Mutating a minibinder against CbiX

The target is the cobalamin biosynthesis protein CbiX from Clostridia.

Target sequence: MSKALIIISHGSRSQDAVAAFTEIVDLVREKGEFDQVAGAHMEHSKPSIPQAIEQVAQTGAQEIVFVPYFLYEGIHIKEDIPHLLDEISRDYPDIRFKLAKPIGVEPVLAGILVDRAKAVE

Starting binder sequence: DSGRSMADPFPYYEPWLRLSLRRNGLSGPQADEAVAYLRREAPKSRSFKELIAAYRRRKAELAAQ

The two are predicted to dock like this:
Amino acid sequence: MSKALIIISHGSRSQDAVAAFTEIVDLVREKGEFDQVAGAHMEHSKPSIPQAIEQVAQTGAQEIVFVPYFLYEGIHIKEDIPHLLDEISRDYPDIRFKLAKPIGVEPVLAGILVDRAKAVE
Amino acid sequence: DSGRSMADPFPYYEPWLRLSLRRNGLSGPQADEAVAYLRREAPKSRSFKELIAAYRRRKAELAAQ
């Protein structure tokens, strides 16, 4: 079964923010757990969510898992993304779409925050 | 605020909306009409959810013609 992962960013006009997101997507791809890993943006930057889905679908994916690169649940996770994915899925009846939870509360994030606090002079 | 940051999502998603309309059986002129309608409705929408609902309604109306 061919499985793809699409990581979703809020989107940003900042080239630095887009580059940082791309690095995260590359790190996830390097884990080698999915047949294809791509990034997508809700606005501002390319690819958009529909564009990323089309690109992944052309490779023969049978399932796409979407993971929001967000720390918190908000209107994007609760409404915008589910509604958008529901509508897009109608164009891809042979592909199963699954929406995962955002990052949320993770012990590793606490460690990262403490490390950053300690790094300031 | 998320809804406000996407208060005018139409230009960003218009290429996909047009493609989806054509894939769902609308002719070029029908897709053009639907896109024109949605372009007028996008500034009136308070959220992306409202825009998607308008898109679904218009698509269904044109398919029934």

All structures and binding outcomes here are computed predictions, and none has been measured.

1. What do Ser20→Ala and Phe48→Arg do to the starting binder? The variant is inferior by the score, so the start remains the parent, meaning the best design so far. The binder loses a hydroxyl in helix 1 and trades an aromatic ring for a positive charge in helix 3. Neither design is placed reliably on the target, so contacts cannot explain the difference.

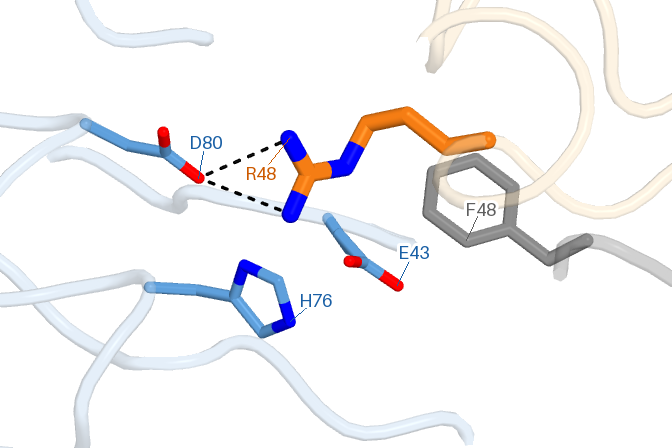
Phe48→Arg is shown with target Glu43, His76 and Asp80, with the old side chain gray, the new one orange and target residues blue, as in all close-ups. These views use one predicted model apiece and draw its polar contacts as dashes; the text goes by what most predictions agree on, which may be fewer bonds.

2. How do Tyr13→Phe and Ser20→Lys fare together? By the score, they are inferior to the parent. Both remove a hydroxyl from helix 1, and the lysine adds length and charge. The binder's position remains uncertain, and neither mutation can be singled out.

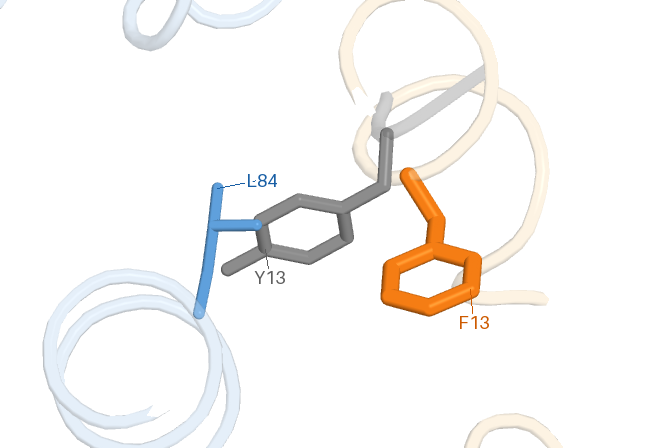
Tyr13→Phe is shown with target Leu84.

3. What happens with Tyr55→Gly and Arg56→Asn in helix 3? The result is inferior by the score. Glycine tends to loosen helices, and asparagine takes away a positive charge. Either might matter, but there is no dependable model of the interface to check this against.

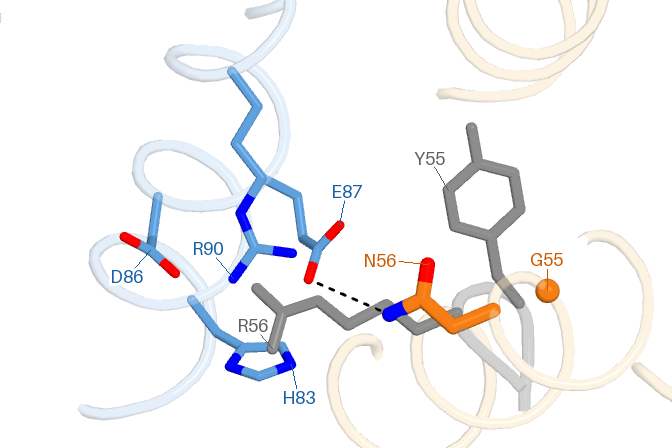
Tyr55→Gly and Arg56→Asn are shown with target His83, Asp86, Glu87 and Arg90.

4. Where does Arg23→Met leave the design? It comes out inferior by the score. Methionine keeps a long, flexible side chain in helix 1 but has no charge. With no settled placement before or after, the loss cannot be tied to a target residue.

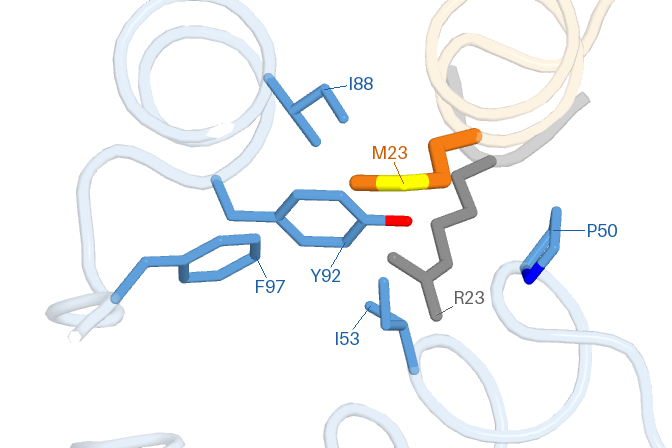
Arg23→Met is shown with target Pro50, Ile53, Ile88, Tyr92 and Phe97.

5. What is the effect of Tyr13→Lys? This mutation is inferior by the score. It puts a flexible, charged chain in place of an aromatic ring in helix 1. How either version meets the target is unclear, so the cause stays open.

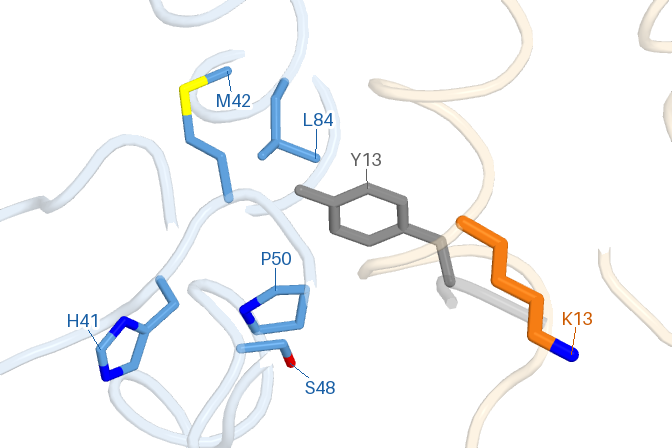
Tyr13→Lys is shown with target His41, Met42, Ser48, Pro50 and Leu84.

6. How does Tyr12→Arg, one position earlier in helix 1, compare with the parent? It is inferior by the score, and the starting design stays. A ring again gives way to a positive side chain, with no trustworthy contacts to account for the result.

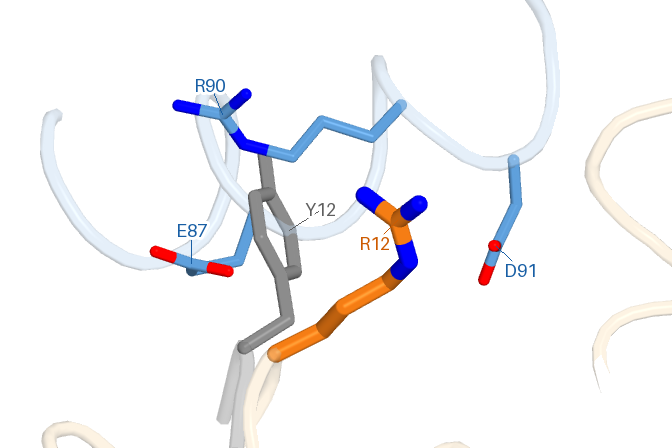
Tyr12→Arg is shown with target Glu87, Arg90 and Asp91.

7. What follows from Asp8→Glu and Tyr55→Lys? The pair is far superior by the score and becomes the parent. The binder now takes a well-defined position on the target. Its Lys55, in helix 3, forms a salt bridge with target Glu87, while its Glu8, in a loop, only grazes target Arg13. Pairing opposite charges is the more plausible source of the gain, but neither mutation is tested alone.

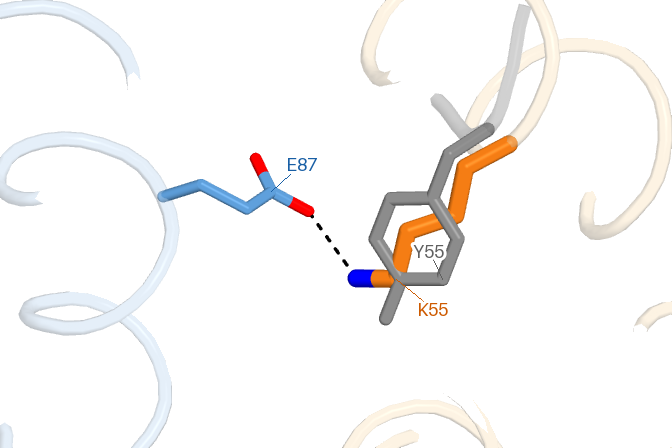
Tyr55→Lys is shown with target Glu87.

8. How does this parent respond to Arg4→Lys and Arg56→Trp? The variant is inferior by the score. The binder's loop residue Arg4 pairs with target Asp80, whereas the shorter lysine finds no lasting partner. Trp56 lies against target Glu87 and hydrogen-bonds to it, but gives up arginine's salt bridges to target Asp86 and Glu87. Other contacts shift too, including loss of the bridge from binder Arg23 to target Glu54. The lost charge pairs probably outweigh any relief from removing a positive charge near target Arg90.

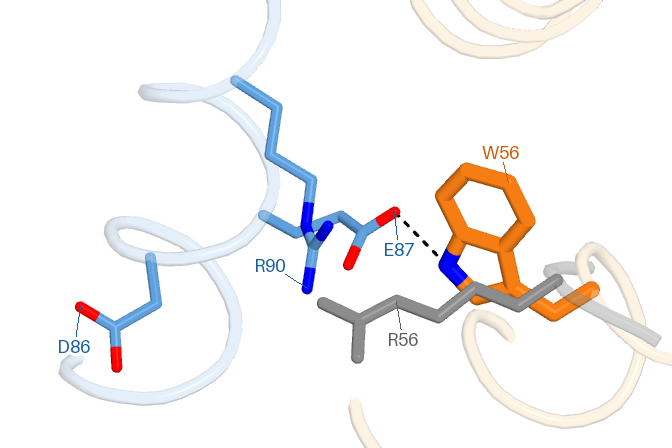
Arg56→Trp is shown with target Asp86, Glu87 and Arg90.

9. What does removing a hydroxyl through Tyr12→Phe do? The design is about level by the score, and the parent is kept. Tyrosine hydrogen-bonds to the backbone of target His41 and Ser45. Phenylalanine loses those bonds and the contact with target His44, yet still rests against target Met42, Glu43, Ser45 and Ser48. The ring's fit along this loop therefore seems to matter more than the hydroxyl.

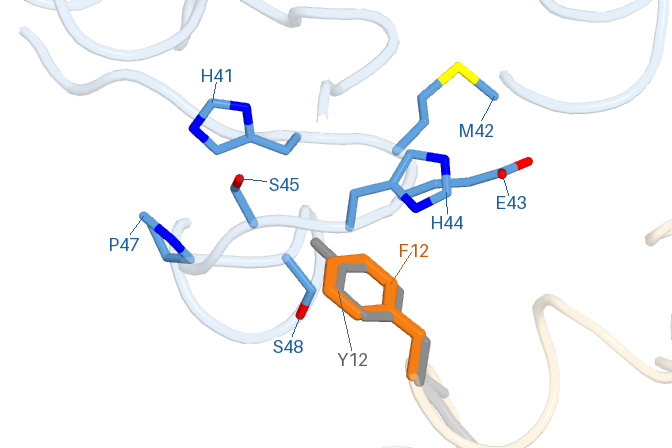
Tyr12→Phe is shown with target His41 through Ser45, Pro47 and Ser48.

10. What comes of combining Arg23→Lys with Phe48→His? By the score the combination is far inferior, and the binder no longer has a reliable placement. In the parent, Arg23 forms a salt bridge with target Glu54, and Phe48 sits against target Asp80 and Leu84. Lysine keeps the charge with less reach, and histidine offers a smaller, more polar ring. Either could unsettle the interface.

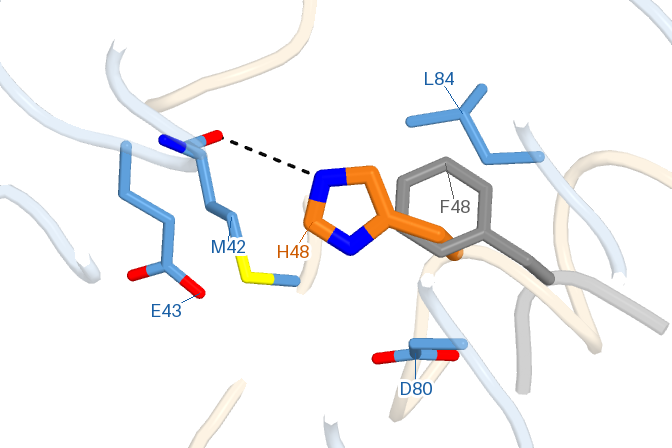
Phe48→His is shown with target Met42, Glu43, Asp80 and Leu84.

11. How do Ser20→Asn and Ile52→Asn perform? They prove far inferior by the score. The parent's Ser20 hydrogen-bonds to target Asp91, and its Ile52, in helix 3, presses against target His83 and Glu87. The variant cannot be positioned with confidence. A polar amide may be a poor substitute for isoleucine's nonpolar surface, although the longer side chain at position 20 could also contribute.

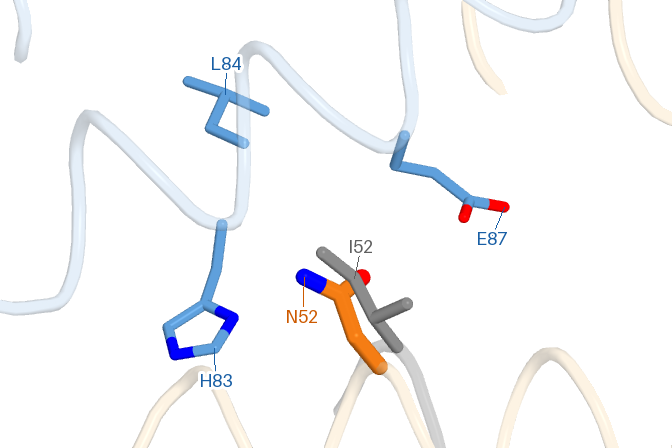
Ile52→Asn is shown with target His83, Leu84 and Glu87.

12. What if the binder carries Arg4→Tyr and Arg23→Tyr? It is far inferior by the score. The parent's arginines reach separate acidic residues on the target, Asp80 and Glu54, and neutral tyrosine can replace neither salt bridge. Losing both anchors together may be why the model no longer settles on a clear arrangement.

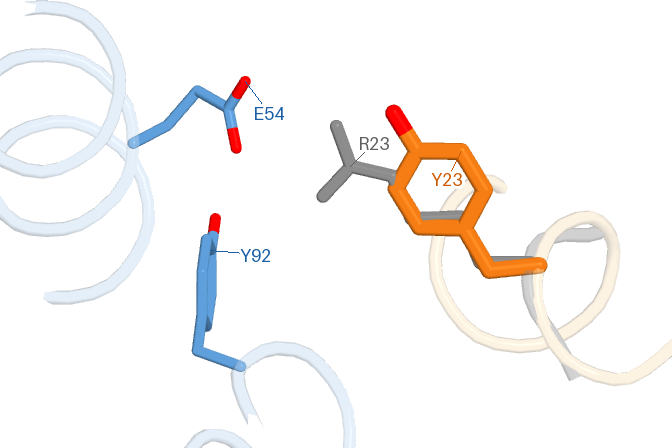
Arg23→Tyr is shown with target Glu54 and Tyr92.

13. What does Arg23→Asn do on its own? It leaves the design inferior by the score. The salt bridge with target Glu54 disappears, and the short, neutral asparagine makes no consistent contact in its place. As a single mutation, this is more direct evidence that position 23 benefits from length and positive charge.

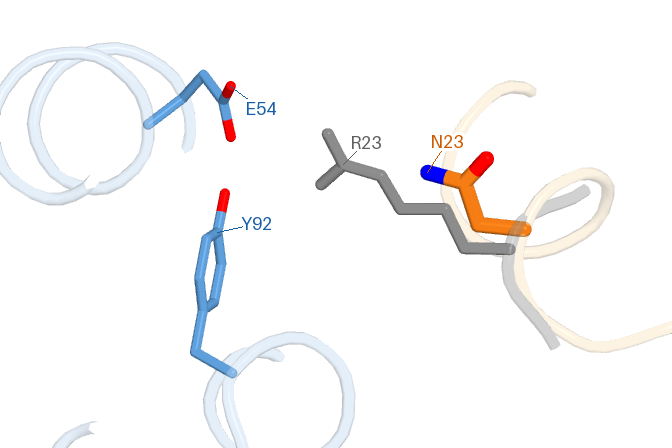
Arg23→Asn is shown with target Glu54 and Tyr92.

14. How does Ile52→Lys fare? The lysine variant is far inferior by the score. Isoleucine's packing against target His83 and Glu87 gives way to an uncertain interface. Although Glu87 is acidic, this position appears to need nonpolar contact, perhaps because a charged group tucked between helices is costly to strip of water.

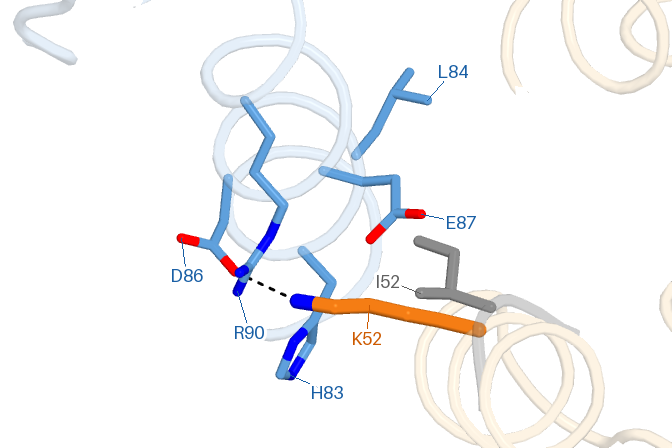
Ile52→Lys is shown with target His83, Leu84, Asp86, Glu87 and Arg90.

15. What about Ile52→Phe at the same position? Phenylalanine is superior by the score and is carried forward. It keeps the contacts with target His83 and Glu87 and also reaches target Leu84, although binder Arg56 loses its salt bridge to target Asp86. The larger nonpolar ring probably covers this stretch of target helix more fully, which also fits the poor results of the variants carrying asparagine or lysine here.

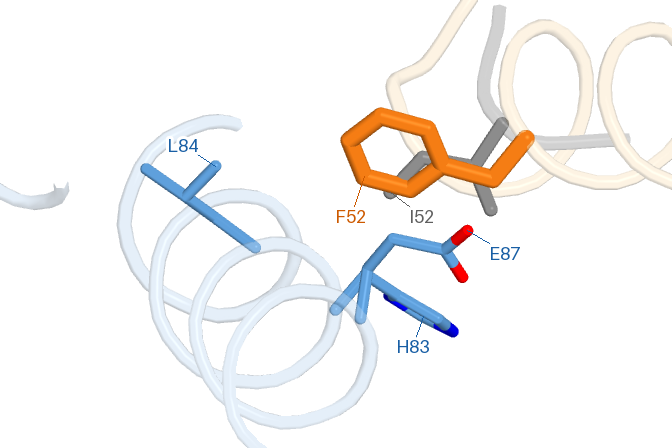
Ile52→Phe is shown with target His83, Leu84 and Glu87.

16. Where do Trp16→Phe and Phe48→His take the new parent? The outcome is far inferior by the score. Trp16, in helix 1, spans target Pro50, Leu84, Glu87 and Ile88, and the smaller phenylalanine misses Leu84. His48 retains the contacts with target Asp80 and Leu84, while binder Arg4 slips off target His76. Poorer nonpolar coverage around Leu84 is a reasonable explanation, but the two mutations' effects cannot be separated.

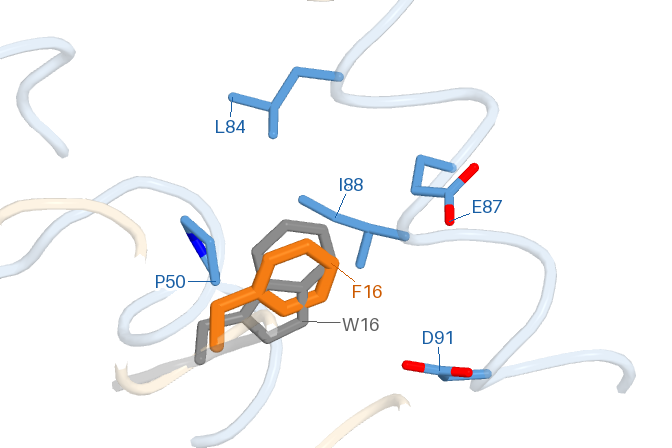
Trp16→Phe is shown with target Pro50, Leu84, Glu87, Ile88 and Asp91.

17. What results from Asn24→Gln and Glu41→Gln? Superior by the score, this variant becomes the parent. Gln24, in helix 1, hydrogen-bonds to target Asp91 just as asparagine does, and neighboring Arg23 gains a hydrogen bond to target Tyr92. Binder position 41, in helix 2, has no persistent target contact in either form. The new bond may help, as may less negative charge on a binder facing an acidic site, but neither mutation is isolated.

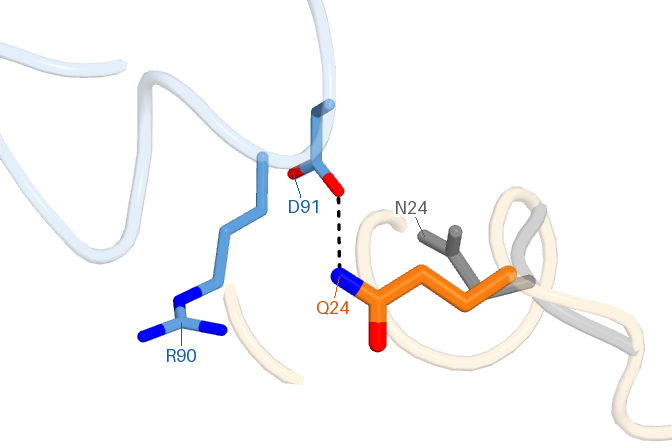
Asn24→Gln is shown with target Arg90 and Asp91.

18. How do Arg4→Ile and Phe52→His compare with that parent? They are far inferior by the score, and the binder's placement becomes doubtful. Arg4 touches target His76 and forms a salt bridge with target Asp80, which isoleucine cannot supply. Histidine brings polarity to the spot where Phe52 covers target His83, Leu84 and Glu87. Both changes could contribute.

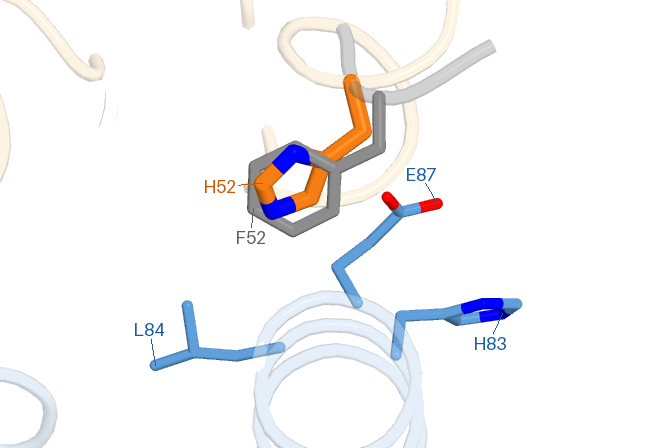
Phe52→His is shown with target His83, Leu84 and Glu87.

19. What is the effect of Arg4→Glu with Tyr12→Phe? The pair is inferior by the score, so the parent stands. Glu4 only brushes target His76, and the salt bridge to target Asp80 is gone. Phe12 stays against the target loop without tyrosine's hydrogen bonds. Since Tyr12→Phe alone makes little difference to an earlier parent in trial 9, the charge reversal is the likelier cause.

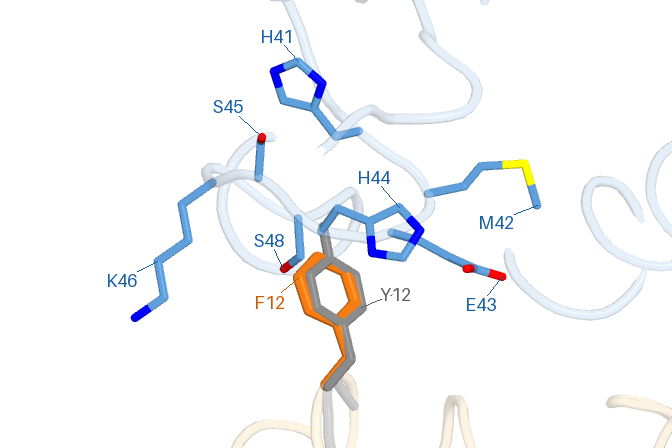
Tyr12→Phe is shown with target His41 through Lys46 and Ser48.

The best design overall comes from trial 17 and is far superior to the start by the score, with a confidently predicted interface. It carries Asp8→Glu, Asn24→Gln, Glu41→Gln, Ile52→Phe and Tyr55→Lys.

Final binder sequence: DSGRSMAEPFPYYEPWLRLSLRRQGLSGPQADEAVAYLRRQAPKSRSFKELFAAKRRRKAELAAQ

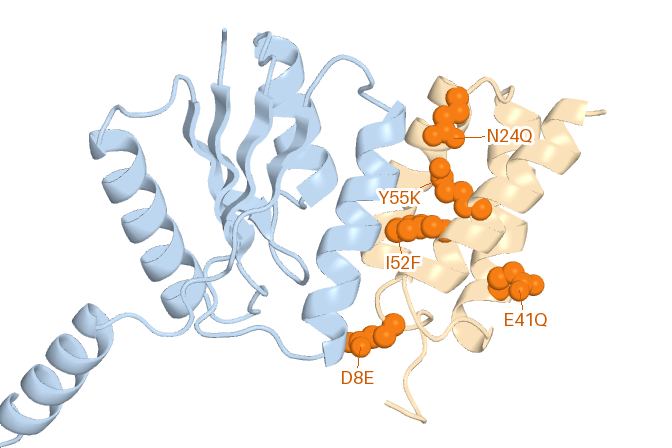
The final complex is shown with the target pale blue, the binder pale orange and the side chains that differ from the start as orange spheres.

Against this target, the predictions favor an aromatic center bordered by positive and polar side chains. Binder Tyr13, Trp16, Phe48 and Phe52 cover the surface around target Pro50, Leu84 and Ile88, with the clearest evidence for a large nonpolar ring at position 52. Binder position 12 lays a ring along the target loop from Met42 to Ser48, and its hydroxyl appears optional.

Around that center, the models favor long positive side chains facing the target's acids: binder Arg4 with Asp80, Arg23 with Glu54, and Lys55 and Arg56 with Glu87. Binder Ser20 and Gln24 add hydrogen bonds to target Asp91. The predictions argue against polar or charged residues at position 52 and against giving up the arginines at 4 and 23. From paired mutations only, they also discourage replacing Arg56, shrinking Trp16 or making position 48 more polar.